Interviewer: The target is deoxyribosyltransferase: MPTKHAIISQPMKGVDPDKVKLQREKAETAVRAAGYEPIDTVYEEDFKYDVNNDVVNPALWHMGLALMRLSKAHMIYMCDGWDTTRGCTLEHQAALAFGVDIMYETN

The starting antibody Fv, numbered sequentially along each chain, is: VH: EVQLVESGGGVVQPGGSLRLSCAVSGFTFSNYREHWVRQAPGKGLDWVSLIRIDESNKYYADSVKGRFTISRDSSKNSLYLQMNSLRTEDTALYYCAKVGFYYRRGKVVVEEIWGQGTMVTVSS VL: DIQMTQSPSSLSASVGDRVTITCRASQSDSFNANWYQQKPGKAPKLLIYVLNLLASGVPSRFSGSGSGTDFTLTISSLQPEDFATYYCQQAEGGVFTFGPGTKVDIK

A model of the two together, with the target as the first chain:
Amino acid sequence: MPTKHAIISQPMKGVDPDKVKLQREKAETAVRAAGYEPIDTVYEEDFKYDVNNDVVNPALWHMGLALMRLSKAHMIYMCDGWDTTRGCTLEHQAALAFGVDIMYETN
Amino acid sequence: EVQLVESGGGVVQPGGSLRLSCAVSGFTFSNYREHWVRQAPGKGLDWVSLIRIDESNKYYADSVKGRFTISRDSSKNSLYLQMNSLRTEDTALYYCAKVGFYYRRGKVVVEEIWGQGTMVTVSS
Amino acid sequence: DIQMTQSPSSLSASVGDRVTITCRASQSDSFNANWYQQKPGKAPKLLIYVLNLLASGVPSRFSGSGSGTDFTLTISSLQPEDFATYYCQQAEGGVFTFGPGTKVDIK
């Protein structure tokens, strides 16, 4: 059976790093239980700026990388607090606009 | 029907303490973000505090940091606000609120539940 | 915490009018707005969430838009039941802030 992938959209700003890890583990468990494999974000993005370093807006460049990862996913899992950060909110909006299925964290 | 019921309000002197409670009655499937929001008589809405689903992340408005503590008892399905070092400007009707999200048939559904509020009066 | 303004502070309009309420945040990285309606003696009611998503049961005459630090609630054809005070709300880093409110009176 072909593996279906999911992106975990997790707020980082204003969140205790230890709680980020716990939230991630819960999210990965829920995503796998729903029949998806979480996309591993350990892969190093190529920072070998052989691509011109004319980046004027680094936050927007990072958002572009997030959207490229989202393009590989069948579903996005929205962690609690997603609506309080720009990155997660934009991922949510992109999922709606492009027809990516959405799952929300619950207790 | 799900209802939120606040309690624990009252009249207290400046420097005093109160503990507000918010109880859920009826059936609910899940916990979502829970808030305390207050409104002074004749004034606008003033956000007070939030506790995340996992209870580990708590957030406070600058005006209440260090004086108020939000907490939840999941076994009783209850939300609390411990208010210490109360000031006259804390006088308000205090609401609890719960906001949840669902994804159904390709659409986001947003639902909200508010209580009726409990009045806190801080006067000398 | 975010500083918020709303414009106008109050207005009077006739049934059928198009009403526009603007919310402005102090920070340039604001990215969405929630909108609430409150009628006298009642708890607030969510109208618009995450910029432009209508809450359950909210009529389609309500819409939200905006970007940057400026956000708009529009009522396309004002109805008698729309007499209320309207609040924008924004979030940053897990902290939420309400605007001061806009009172709408029906002529």

Designer: All structures and outcomes here are computed, with each replacement's effect inferred from a predicted interface rather than measured.

Interviewer: The first trial pairs heavy V108W with light E92L. The valine rests against target L96 and Y104, and the glutamate forms a salt bridge with target K13. What happens?

Designer: It underperforms in silico, so the starting design remains the parent. The tryptophan hydrogen-bonds to target H92 and Y104, but the leucine loses the salt bridge. Either replacement could be responsible.

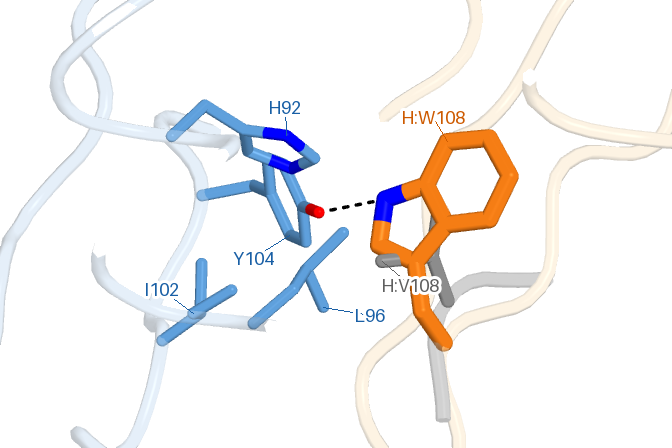
Heavy V108W near target H92, L96 and Y104, with the old side chain gray, the new orange and the target blue. Here and below, any dashes link polar atoms that lie close in one sampled model; the text goes by what most predictions agree on, which may be fewer bonds.

Interviewer: What about heavy R52I and Y102E? The arginine hydrogen-bonds to target D80's backbone, while the tyrosine grazes target Y104.

Designer: The pair underperforms the parent. The isoleucine touches D80 without that bond, and light E92 loses its salt bridge. The added glutamate may also suit this acid-rich surface poorly.

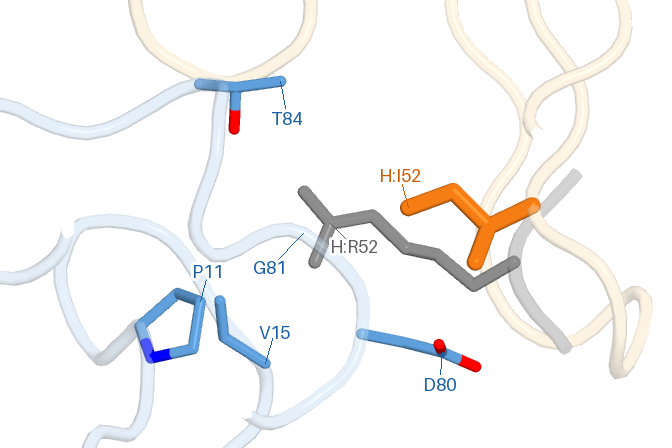
Heavy R52I beside target D80 and G81.

Interviewer: Next come heavy Y103W and light D29Y, N52L and L53D. Heavy Y103 lies along target D101, I102 and Y104. The light residues respectively pair with target K13, brush Q93 and contact L96.

Designer: This variant underperforms too. The tryptophan also reaches L96, but the K13 salt bridge from light 29 and the hydrophobic contact from light 53 disappear, perhaps outweighing that gain.

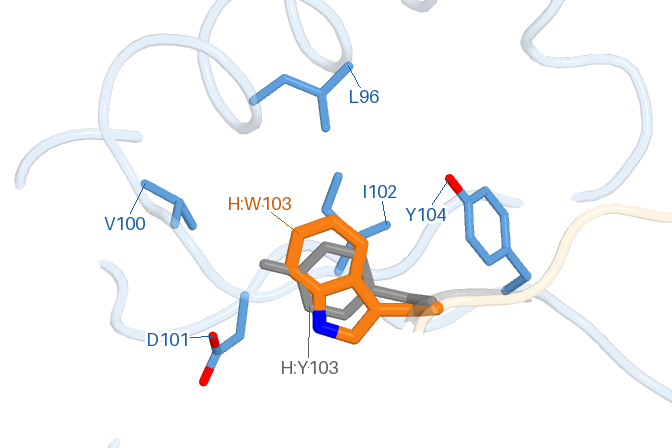
Heavy Y103W with target L96, D101, I102 and Y104.

Interviewer: And heavy S30N, S56R and F101K with light G93L? Heavy S30 touches target T106, heavy S56 skims K19, heavy F101 sits against W82 and Y104, and light G93 grazes K13 and T84.

Designer: They underperform badly, and no reliable binding arrangement is predicted. Putting lysine against two aromatic rings is one plausible cause.

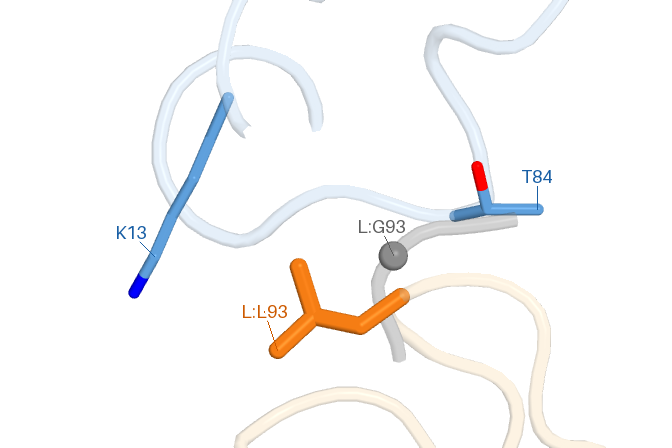
Light G93L near target K13 and T84.

Interviewer: How do heavy S56A and light D29L fare? The serine is just within reach of target K19, and the aspartate pairs with target K13.

Designer: In silico, they underperform. The alanine meets K19, but light 29 and E92 both lose K13, while light A91 and F96 leave target T84. The aspartate may help position the light chain.

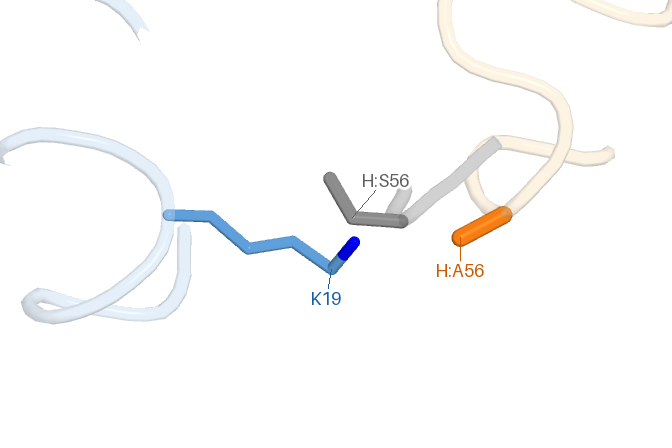
Heavy S56A beside target K19.

Interviewer: Take light N32T and E92Q. The asparagine brushes target D83 and T89, and the glutamate bridges to target K13.

Designer: The result is about level, and the parent stays. The threonine settles against T89, while the glutamine gives up the salt bridge. That bridge looks dispensable, unless other gains mask its loss.

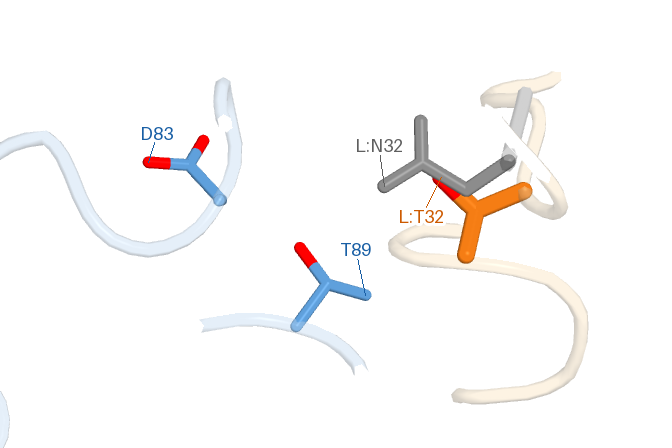
Light N32T with target D83 and T89.

Interviewer: Now heavy S56G and F101N join light V50F and L53Y. Heavy S56 skims target K19, heavy F101 meets W82 and Y104, light V50 touches W82, and light L53 touches L96.

Designer: This set underperforms by a wide margin, leaving the antibody's placement uncertain. Removing one ring beside W82 while adding bulk nearby may spoil the fit.

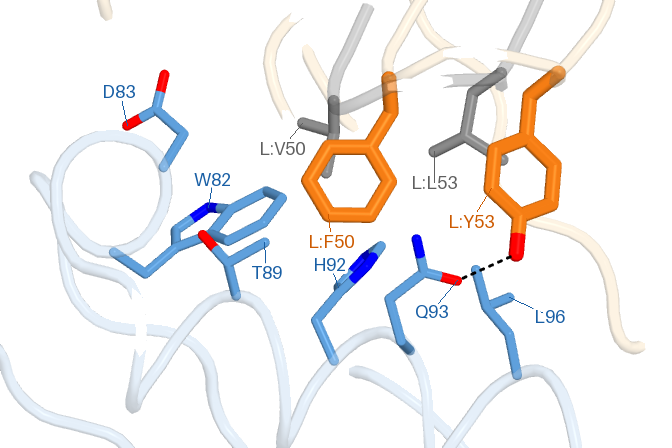
Light V50F and L53Y around target W82, T89 and L96.

Interviewer: What of heavy R52S and F101Y? The arginine holds target D80's backbone, and the phenylalanine lies against target W82 and Y104.

Designer: Together they outperform the parent and replace it. The tyrosine keeps both aromatic contacts and hydrogen-bonds to target D83, while the serine scarcely reaches D80. Elsewhere, heavy D54 pairs with target K26, and light N52 bonds to target Q93. The added hydroxyl plausibly helps, though neither replacement is isolated.

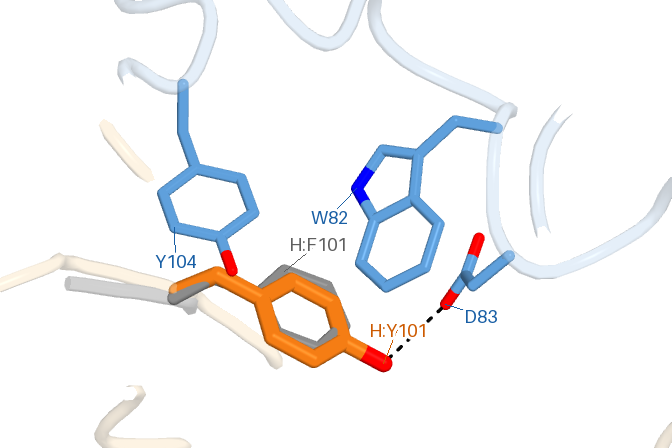
Heavy F101Y with target W82, D83 and Y104.

Interviewer: Then heavy R33H and light N52L? The arginine forms a salt bridge with target D83, and the asparagine has that bond to target Q93.

Designer: That combination underperforms. The histidine hydrogen-bonds to target D80 instead, and the leucine only skims Q93. A shorter, mostly neutral histidine is probably a poor substitute for arginine beside an aspartate.

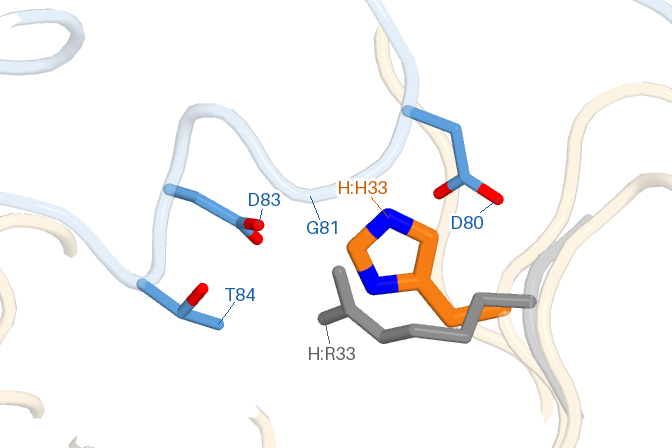
Heavy R33H near target D80 and D83.

Interviewer: Consider heavy N57W and Y101L. The asparagine grazes target K19, while the tyrosine engages target W82, D83 and Y104.

Designer: The variant underperforms in silico. The tryptophan reaches target V15 and K19, and the leucine retains W82 and Y104 but cannot bond to D83. Light Y49 picks up a D83 bond, apparently without making up the difference.

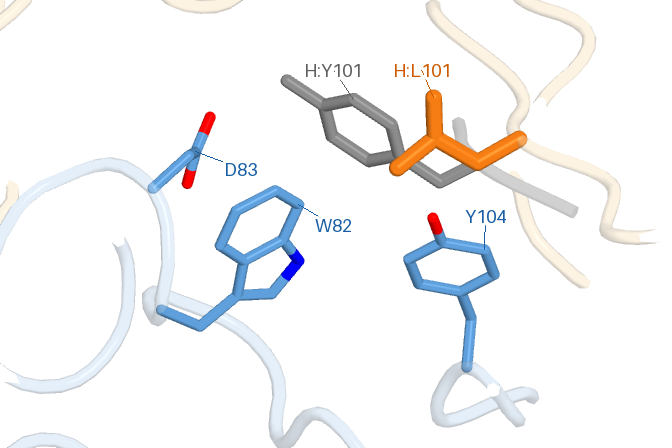
Heavy Y101L with target W82, D83 and Y104.

Interviewer: Suppose we combine heavy S52G, Y102S and V108S with light A91S. Heavy S52 and Y102 brush target D80 and Y104 respectively, heavy V108 contacts H92 and L96, and light A91 touches T84.

Designer: This outperforms the parent, and all four replacements carry forward. Heavy S108 keeps L96 and hydrogen-bonds to Y104, while the others keep their contacts. Heavy I53 gains target E105, and heavy D54 no longer sits close to that like charge. Smaller heavy-chain residues may allow better seating, but the credit cannot be divided.

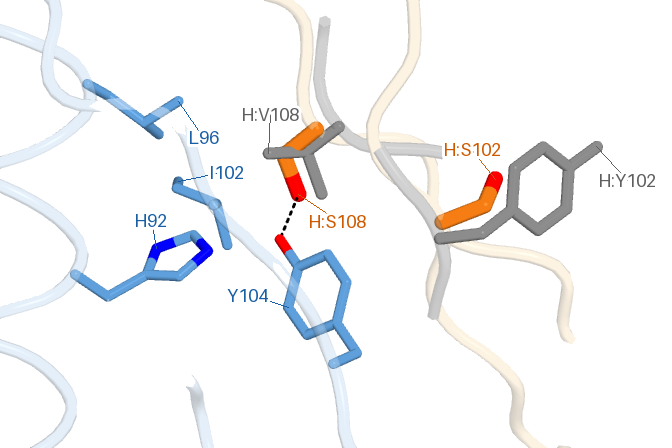
Heavy V108S and Y102S near target H92, L96 and Y104.

Interviewer: How about heavy I53Y and light N32L? The isoleucine contacts target D80 and E105 through N107, with its backbone bonded to D80. The asparagine bonds to target D83's backbone and touches T89.

Designer: They underperform the new parent. The tyrosine keeps the backbone bond but loses N107. The leucine touches target T84, T85 and T89 but cannot hydrogen-bond through its side chain. Either loss could matter.

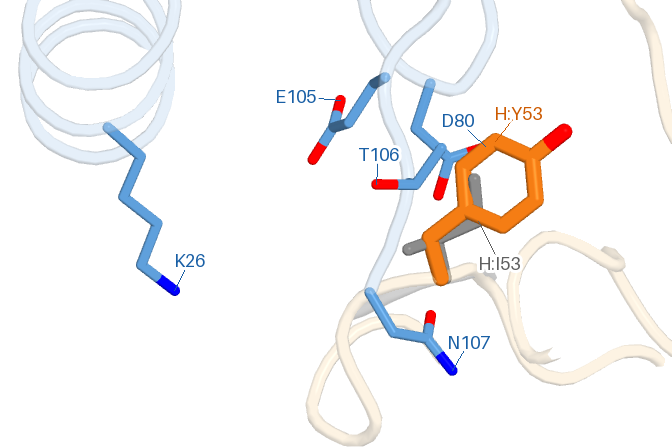
Heavy I53Y with target D80, E105, T106 and N107.

Interviewer: Next are heavy G52N, Y101H, S102F and Y103F. Heavy G52 and S102 skim target D80 and Y104, heavy Y101 engages W82, D83 and Y104, and heavy Y103 lines D101, I102 and Y104.

Designer: Here the variant underperforms. The histidine loses the D83 bond, the others keep their contacts, and heavy D54 again approaches target E105. The missing bond and renewed repulsion are likely contributors.

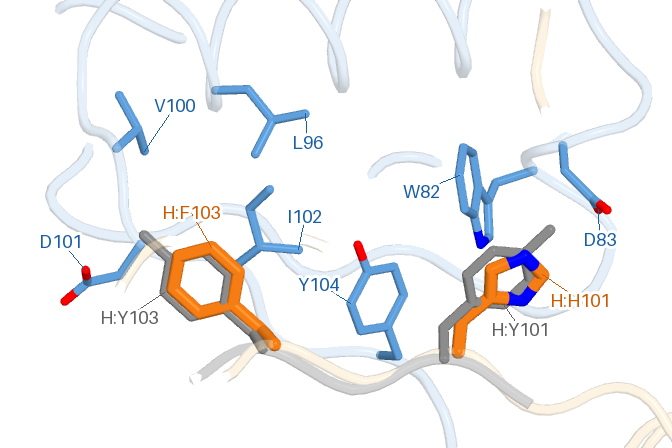
Heavy Y103F and Y101H near target W82, D83, I102 and Y104.

Interviewer: And heavy G106S with light N52S, where the old residues only graze target L96 and Q93?

Designer: They roughly match the parent, which is kept. Neither serine makes a lasting target contact, suggesting that these positions are peripheral.

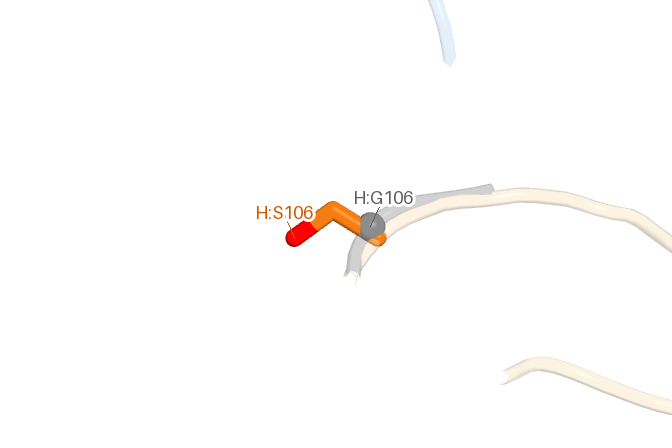
Heavy G106S, with no target residue close enough to draw.

Interviewer: What follows from heavy R33S and V99T with light D29I and F31L? Heavy R33 pairs with target D83, and heavy V99 has no regular partner. Light D29 pairs with target K13, and light F31 covers R86, T89 and L90.

Designer: The design underperforms severely, with no dependable predicted complex. Removing both charged anchors and an aromatic ring together probably leaves too little to orient it.

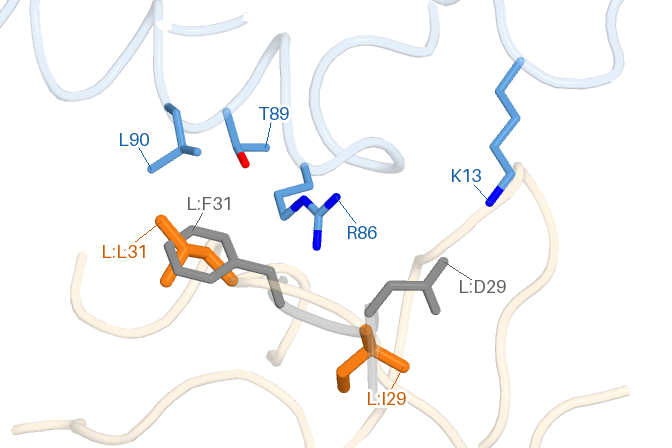
Light F31L and D29I, overlaid on the parent's pose, near target K13, R86, T89 and L90.

Interviewer: And heavy R33S, I53Y and Y101G with light N32P? Heavy I53 contacts target D80 and E105 through N107, while the other three all engage target D83.

Designer: It underperforms sharply in silico, and its docking is unresolved. Stripping away these partners of D83, along with the ring against target W82 and Y104, is the likeliest explanation.

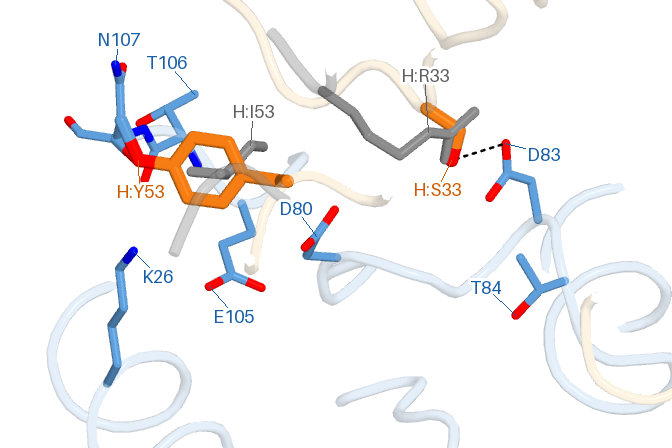
Heavy I53Y and R33S near target D80, D83 and T106.

Interviewer: Which design comes out best overall?

Designer: The one carrying heavy R52G, F101Y, Y102S and V108S with light A91S. It far outperforms the start in silico, with a confidently predicted interface: VH: EVQLVESGGGVVQPGGSLRLSCAVSGFTFSNYREHWVRQAPGKGLDWVSLIGIDESNKYYADSVKGRFTISRDSSKNSLYLQMNSLRTEDTALYYCAKVGYSYRRGKSVVEEIWGQGTMVTVSS VL: DIQMTQSPSSLSASVGDRVTITCRASQSDSFNANWYQQKPGKAPKLLIYVLNLLASGVPSRFSGSGSGTDFTLTISSLQPEDFATYYCQQSEGGVFTFGPGTKVDIK

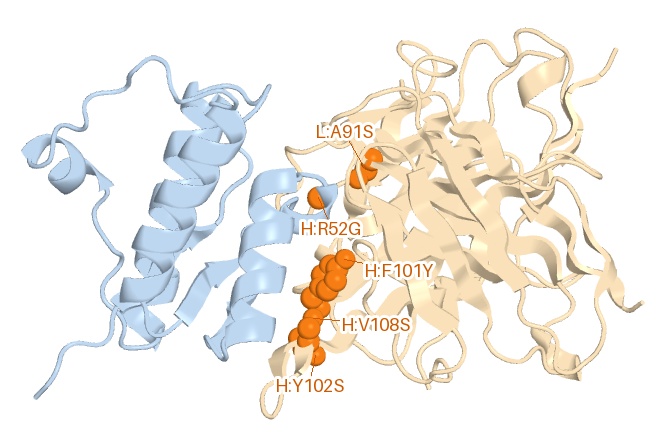
The final complex, with the target pale blue, the antibody pale orange and changed side chains as orange spheres.

Interviewer: So what does this target want from a binder?

Designer: The predictions favor surrounding target D83 with arginine at heavy 33, tyrosine at heavy 101 and asparagine at light 32. That tyrosine's ring also meets target W82 and Y104. They favor aspartate at light 29 for target K13, and small residues at heavy 52 and 102, with serine at heavy 108 bonding to Y104.

The supporting contacts are largely aromatic or hydrophobic: heavy I53 at the target's C-terminus, heavy Y103 along its strand, and light F31, V50, L53 and F96 on the stretch from target W82 to L96.

They disfavor removing the salt bridges at heavy 33 and light 29, or giving up tyrosine's combination of ring and hydroxyl at heavy 101. Since every trial combines replacements, these single-position preferences remain inferences.